Minibinder variants against a Thermoactinomyces EthD domain-containing protein

The site on this EthD domain-containing protein from Thermoactinomyces posed a problem of mixed chemistry. Hydrophobic side chains from its helices and strands lay among glutamines and charged groups, so a binder had to cover nonpolar surface while accommodating polar neighbours that are costly to take out of water.

Target sequence: MYKIIGYYKRKDGIEEFAEELKNTLIPRILKIHGVIKVEVTELMVSNSSPTDVTPDNDFALMCEIYFASPDALQKVLASEEGQAVAQSWINDAADYLVAYVGKEQVFRANLFTNLNY

Starting minibinder, 72 residues: SSEEDIFDLFELVMLIFRYQRAYKKGLSNIKEILRELKEALKRVKRAGIELSEVIKRRLRKVKKMAKEANKQ

Backbone model:
Amino acid sequence: MYKIIGYYKRKDGIEEFAEELKNTLIPRILKIHGVIKVEVTELMVSNSSPTDVTPDNDFALMCEIYFASPDALQKVLASEEGQAVAQSWINDAADYLVAYVGKEQVFRANLFTNLNY
Amino acid sequence: SSEEDIFDLFELVMLIFRYQRAYKKGLSNIKEILRELKEALKRVKRAGIELSEVIKRRLRKVKKMAKEANKQ
């Protein structure tokens, strides 16, 4: 599946930003034709982390926008509403947002095996 | 290849917004962002991706901003 991924660096007010994201921007994203879901993941760093956390790698939130097809994603990027959402997203978060486009591969554990009786 | 087209278009869109932000904030890396934007635009055109009117309008804004930045 194809998705757009945003990582948000930790900052003061991130909790208020996350609530605004969920209440305003995400509902707009979900109305765009070709978007199938949005996932928001809160990121926590262990106090015992083996890697030092710096301002450049301390992410507090991850947002993933899933698209039905590569053509759907391309149409959204080219569209008026998709551009307006992207502009709002970048304007509000540009100093602490890192964005990617990605192709997902899913590998599932087999919780139910075929049983021959 | 629609996967390469998506990446090329995504890069172009992100660079347009990065340029506009750098211009408004007076960031020192603005010339590098413009260079990357021009390269991304070449890749989009080479791939045969037709630019929407929305993207064309934003590129015209970037061109105007770049001209104003060169007056200094």
């Amino acid at each position: 599946m194809y998705k757009i991924i945003g990582y948000y660096k930790r900052k003061d007010g991130i909790e208020e930003f996350a609530e605004e994201l969920k209440n305003t921007l995400i509902p707009r994203i979900l109305k765009i034709h070709g978007v199938i879901k949005v996932e928001v993941t809160e990121l926590m760093v262990s106090n015992s982390s083996p890697t030092d956390v710096t301002p450049d790698n301390d992410f507090a939130l991850m947002c993933e926008i899933y698209f039905a097809s590569p053509d759907a994603l391309q149409k959204v990027l080219a569209s008026e509403e998709g551009q307006a959402v992207a502009q709002s997203w970048i304007n509000d978060a540009a100093d602490y947002l890192v964005a990617y486009v990605g192709k997902e591969q899913v590998f599932r554990a087999n919780l139910f095996t075929n049983l021959n009786y | 290849s629609s996967e390469e087209d998506i990446f090329d278009l995504f890069e172009l869109v992100m660079l347009i917004f990065r340029y506009q932000r750098a211009y408004k904030k007076g960031l020192s890396n603005i010339k590098e962002i413009l260079r990357e934007l021009k390269e991304a635009l070449k890749r989009v055109k080479r791939a045969g991706i037709e630019l929407s009117e929305v993207i064309k309008r934003r590129l015209r804004k970037v061109k105007k901003m770049a001209k104003e930045a060169n007056k200094q």

All structures and binding outcomes here were computed, and none was measured.

At the start, binder helix 1 ran along the site, with E3 at target Y2 and K103, F10 on the target's strands, F17 beside target A86 and I90, and R21 paired with target D95. Binder helix 3 and the preceding loop met the target around A78, E80 and Q83. Each variant was made from, and compared with, the best design so far, called the template.

I6A likely favored complex formation, and the variant became the template. In binder helix 1, isoleucine had rested against target Y2, P70 and L73. Alanine gave up Y2 and added target Q74, while binder S2 reached target P70 and made a backbone hydrogen bond to Q74. Farther off, binder R58 lost its hold on target Q83. The smaller side chain probably let the start of the helix settle closer to the target.

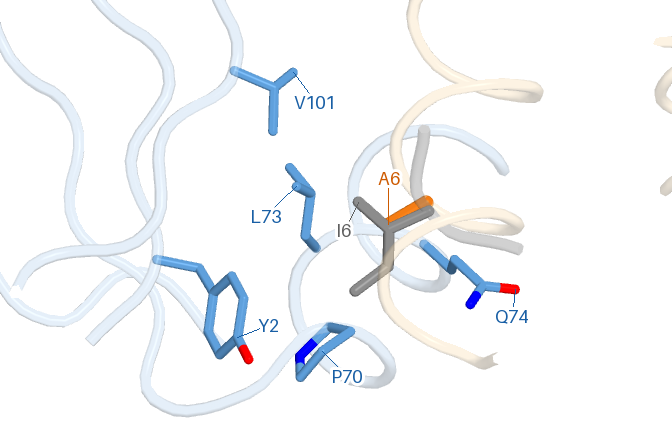
I6A, with the old side chain in gray, the new one in orange, and target Y2, P70, L73, Q74 and V101 in blue. Only one of the repeated predictions is pictured each time, with dashes for its possible hydrogen bonds; some don't hold up in repeat predictions, and the text doesn't count them.

The K25R variant was predicted to bind about as tightly as the template and was not carried forward. Lysine, far along helix 1, had no steady partner. Arginine hydrogen-bonded to the backbone of target N91, as did binder R21. Such peripheral bonds may have done little more than replace bonds to water.

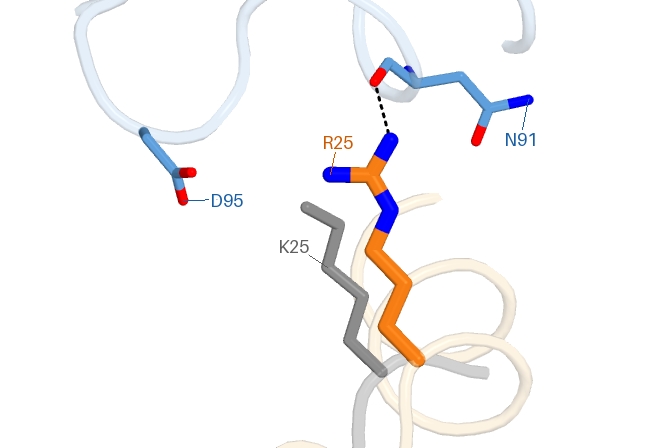
K25R beside target N91 and D95.

Predicted binding after V13Q was far weaker. Valine, in the middle of helix 1, had lain against target Q83, whereas glutamine hydrogen-bonded to it and touched target L77. Binder R58 regained Q83, but binder S2 lost its bond to target Q74, and binder A6 came away from target L73 and Q74. Fitting a longer, polar side chain here seemed to unseat the start of the helix.

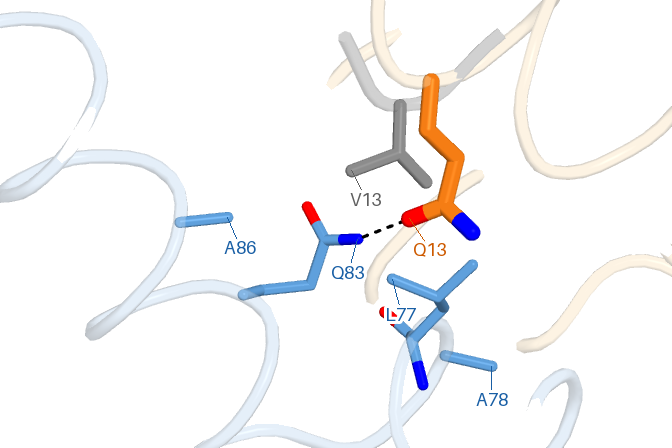
V13Q among target L77, A78, Q83 and A86.

Against the target, the variant with D5N and K71A performed on par with the template in the predictions, and neither change was kept. Binder position 5 in helix 1 only grazed target Q74 as either acid or amide, and position 71 in helix 3 had no steady contact in either form. Binder S2 gained a hydrogen bond to target D71, and binder R21 slipped off target N91. Both changes removed a charge, apparently too far outside the interface to matter.

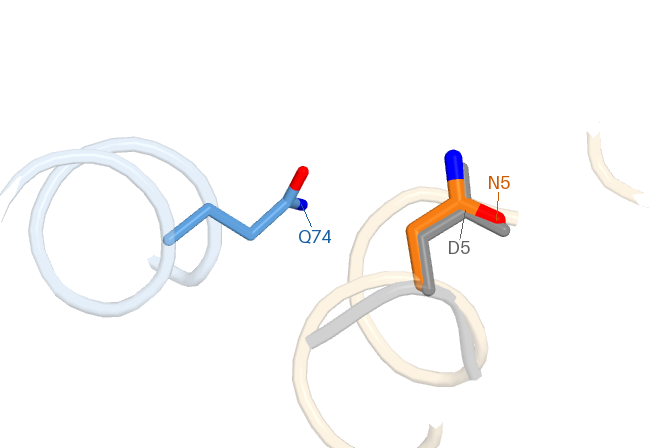
D5N next to target Q74.

By the model's reckoning, the F7W variant was about as good a binder as the template, which stayed in place. Phenylalanine in helix 1 had only brushed target V101, and the larger indole packed against it. However, binder S2 lost contact with target P70, and binder A6 with target L73, so the gain and the losses may have cancelled.

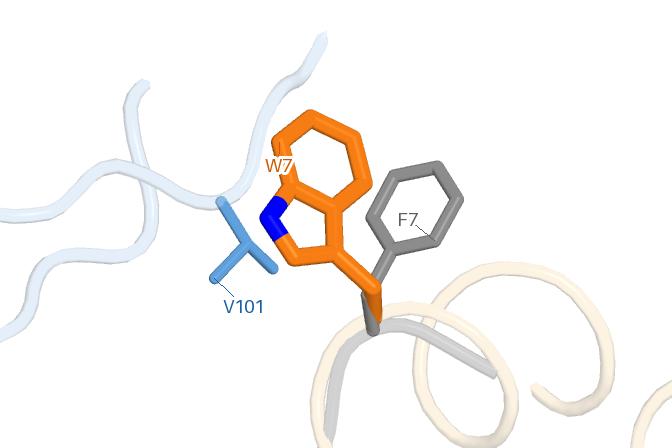
F7W next to target V101.

For V13I, the direction of predicted binding was downward. Isoleucine kept valine's contact with target Q83 and added L77, and binder R58 returned to Q83. Packing was lost along helix 1, between binder A6 and target Q74, binder M14 and target W89, and binder R21 and target I90. Together with V13Q, this suggested that room at position 13 was limited even for a nonpolar side chain only one carbon larger.

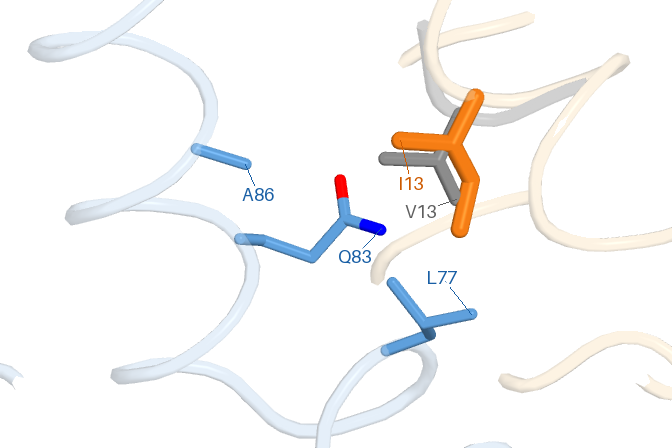
V13I with target L77, Q83 and A86.

E3Q and A6L together likely disfavored complex formation, by a large margin. Binder E3 had formed a salt bridge with target K103 and a hydrogen bond with target Y2, and the neutral glutamine scarcely touched either. Leucine kept alanine's contacts and added Y2, but binder S2 lost target P70 and Q74, and binder M14 lost target W89. Both the missing charge and the renewed bulk at position 6 were plausible causes, and this variant could not separate them.

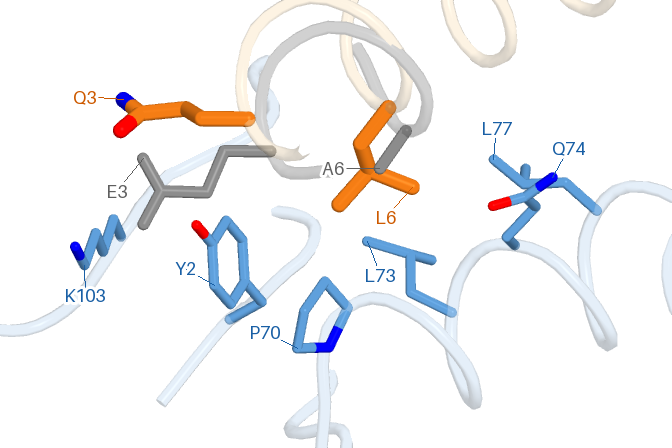
E3Q and A6L with target Y2, P70, L73, Q74, L77 and K103.

The complex with the R21Y variant was predicted to be tighter, and this variant became the template. Arginine in helix 1 had stretched across target I90, N91 and A94 to a salt bridge with D95. Tyrosine lay on A94 and D95 and hydrogen-bonded to the latter. Binder R58 regained target Q83, although binder A6, F10 and M14 lost target L73, L77 and W89, respectively. The salt bridge was evidently dispensable, perhaps because an uncharged, less flexible side chain cost less to desolvate and hold still.

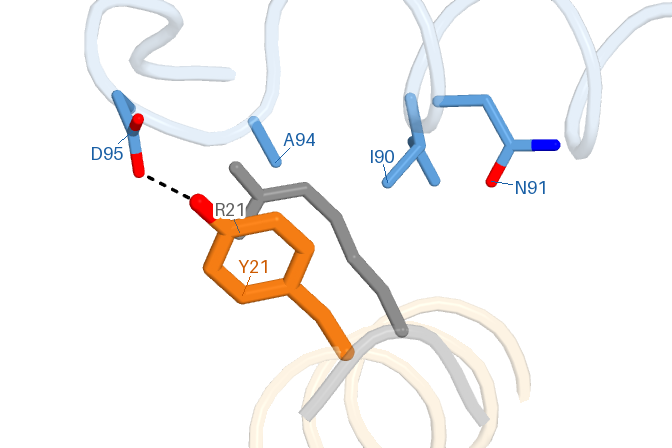
R21Y with target I90, N91, A94 and D95.

Computed binding after A6N was much weaker. Alanine had fitted against target P70 and Q74. Asparagine stayed on P70 and hydrogen-bonded to its backbone, but left Q74, and binder S2 lost both of those target residues. As a single change, this supported the inference from I6A that a small side chain let the helix approach closely. Asparagine's poor helix propensity may have added to the cost.

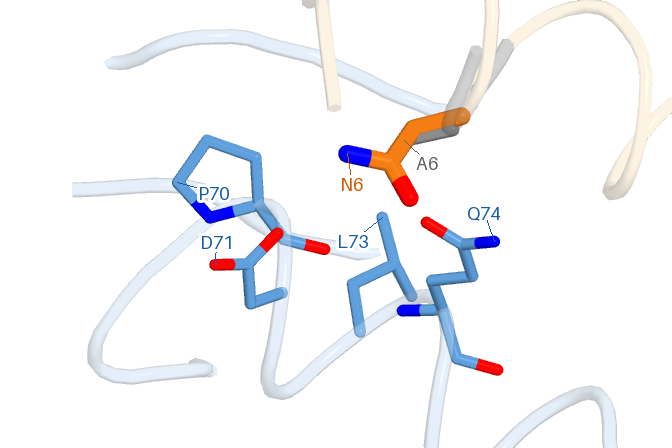
A6N with target P70, D71, L73 and Q74.

Against the target, the V54Y variant was predicted to perform worse than the template. Valine in helix 3 had sat against target E80 and Q83, while tyrosine lay on S79 and E80. Binder I55 gained target A78, but the salt bridge from binder R57 to target E80 disappeared, as did the packing of binder S2 on target P70. The ring may have been too large to share this surface with the ion pair.

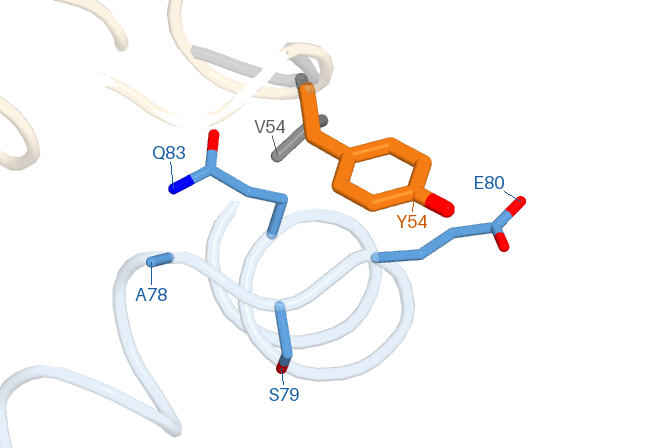
V54Y with target A78, S79, E80 and Q83.

By the model's reckoning, the variant with S2G and I55R was a far weaker binder than the template. Binder S2 had engaged target P70 and Q74, and I55 in helix 3 had lightly touched target L77, A78 and Q83. The variant could not be placed reliably on the target, so no new contacts were available to explain the result. Glycine could have frayed helix 1, and arginine could have forced a bulky charge against a largely nonpolar patch, but neither was tested alone.

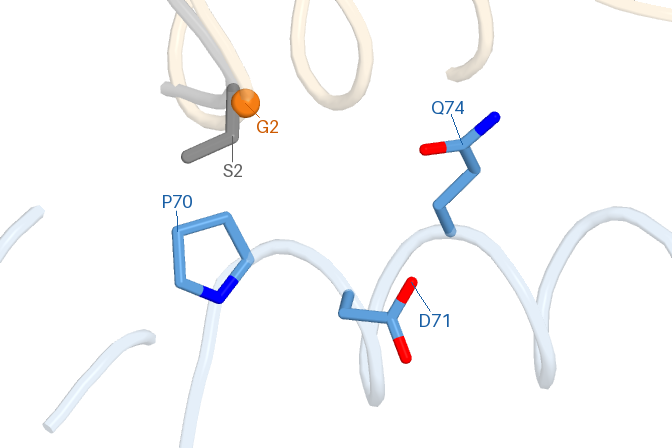
S2G with target P70, D71 and Q74.

With A6R and L9Y, expected binding moved sharply downward. In helix 1, arginine retained target P70 and Q74 and formed a salt bridge with target D71, while tyrosine kept Q74 but traded leucine's contact with target L77 for A78. Binder S2 lost its contacts, and binder F10 left target A99. Gains elsewhere, including a salt bridge from binder K25 to target D95, did not compensate. The result fitted crowding at position 6, though the tyrosine may have shared the blame.

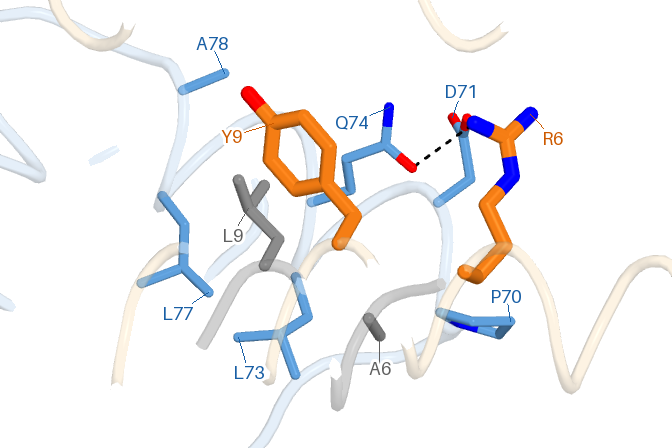
A6R and L9Y with target P70, D71, L73, Q74, L77 and A78.

F7V with Y21F likely favored complex formation, and both changes entered the template. Valine packed against target V101, where phenylalanine had made no steady contact in the preceding template. At binder position 21, removing the hydroxyl ended the hydrogen bond to target D95, but the ring stayed on A94 and D95. Binder F10 also recovered target L77. Better nonpolar packing was a reasonable explanation, although neither change could be credited alone.

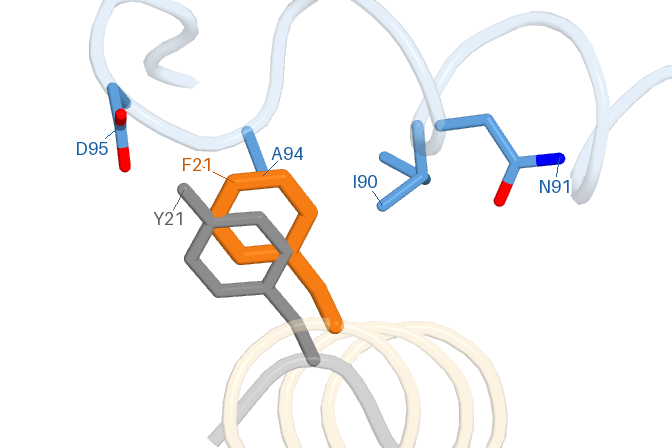
Y21F with target I90, N91, A94 and D95.

The L9W variant was modelled as binding less tightly than the template. Tryptophan kept leucine's contacts with target Q74 and L77 and extended to A78, and binder Q20 gained a hydrogen bond to target Q87. Yet binder S2 and A6 both lost target Q74, and binder M14 lost target I90. The indole probably propped helix 1 away from the surface, gaining contact at its neighbours' expense.

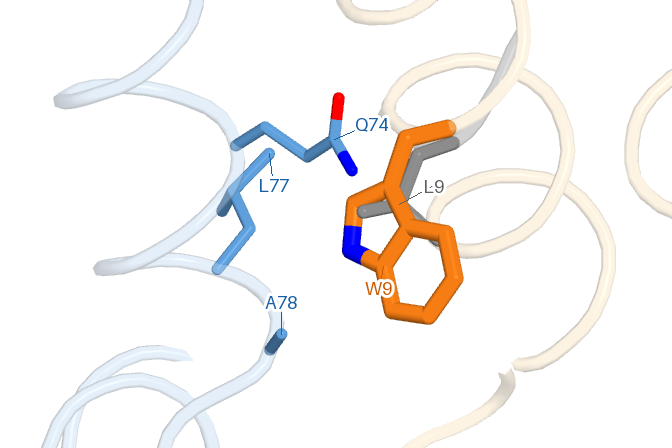
L9W with target Q74, L77 and A78.

Predicted binding after R58N was stronger, and the change was carried forward. Arginine in helix 3 had packed against target Q83 and hydrogen-bonded to its backbone, its side chain and target Q87. Asparagine kept only a bond to Q83. The gains appeared on helix 1, where binder M14 met target W89, and binder R18 lay against target I90 and bonded to the backbone of A94. Shortening the side chain may have allowed the neighbouring helix to seat more fully.

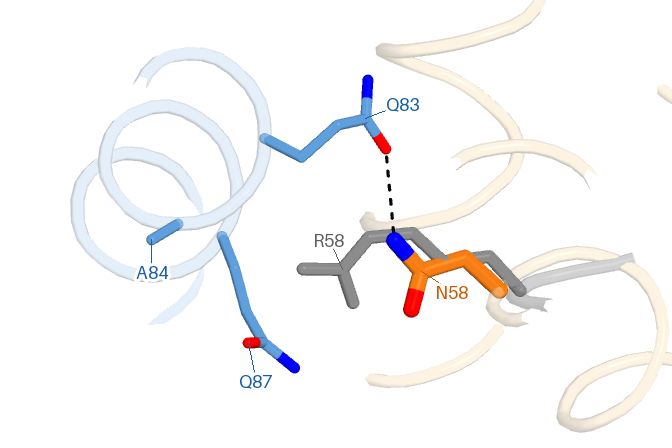
R58N with target Q83, A84 and Q87.

Against the target, the F17N variant performed worse than the template in the predictions. Phenylalanine in helix 1 had spanned target Q83, A86, Q87 and I90, whereas asparagine reached only Q87 and I90. Binder M14, R18 and Q20 also lost contacts with target W89, I90 and Q87, respectively. A short amide seemed a poor cover for this face of the target helix.

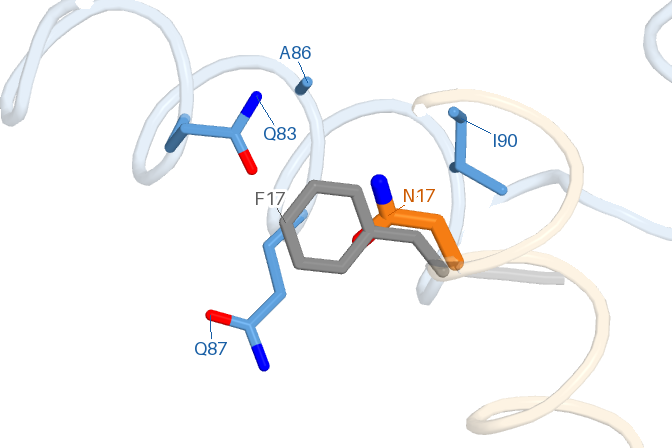
F17N with target Q83, A86, Q87 and I90.

By the model's reckoning, the F21V variant bound about as well as the template, and it was not adopted. Phenylalanine had covered target N91, A94 and D95. Valine shifted to I90, N91 and A94, binder K25 formed a salt bridge with target D95, and binder R18 left target I90. A ring therefore appeared unnecessary at position 21, where a smaller nonpolar group served, possibly helped by the new ion pair.

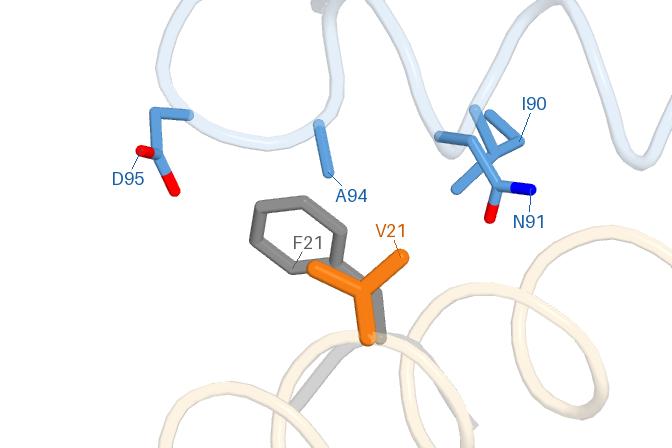
F21V with target I90, N91, A94 and D95.

For F17M, predicted binding showed no clear movement either way, and the template was retained. Methionine reached target Q83, A86, Q87 and I90, just as phenylalanine had. Binder Q20 lost its bond to target Q87, and binder F21 moved from target D95 toward I90. Set beside F17N, this suggested that position 17 needed nonpolar reach more than aromaticity.

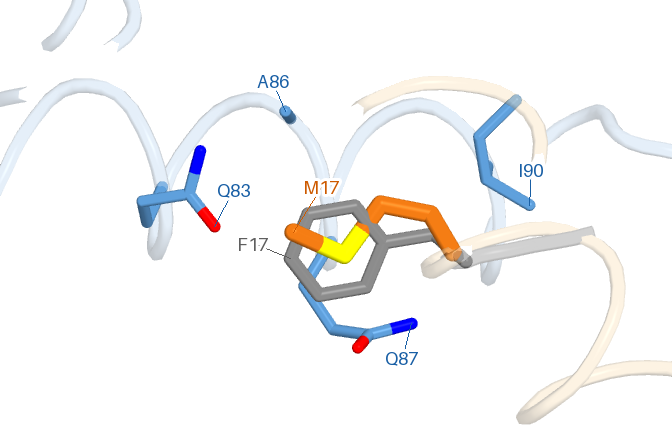
F17M with target Q83, A86, Q87 and I90.

The best design overall was the template established by R58N. It carried I6A, F7V, R21F and R58N relative to the start, and was predicted to bind far better.

Final sequence: SSEEDAVDLFELVMLIFRYQFAYKKGLSNIKEILRELKEALKRVKRAGIELSEVIKRNLRKVKKMAKEANKQ

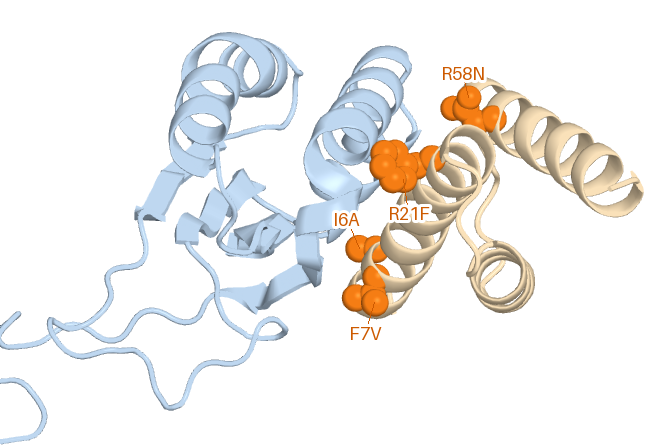
The final complex, with the target in pale blue, the binder in pale orange and the side chains that differ from the start as orange spheres.

The predictions favored a closely seated helix 1 with a nonpolar face of well-matched sizes. That meant alanine at binder position 6 against target P70 and Q74, leucine at 9 against target Q74 and L77, and a compact valine at 13. Position 17 suited phenylalanine or methionine, long enough to span target Q83 to I90, and position 21 suited phenylalanine or valine near target A94. Position 7 seemed tolerant, with valine reaching target V101. Binder F10 covered target I4, L77 and A99 to V101, but was never varied.

Around that face, the favored design paired binder E3 with target K103 and Y2, and binder R57 with target E80, although neither pairing was tested alone. On helix 3, the predictions preferred valine to tyrosine at 54 and asparagine to arginine at 58, both beside target Q83. They went against larger side chains at binder positions 6, 9, 13 and 54, a short polar one at 17, and S2G combined with I55R. They also gave no reward for a new hydrogen bond or salt bridge when it came with lost contact between the start of helix 1 and target Q74.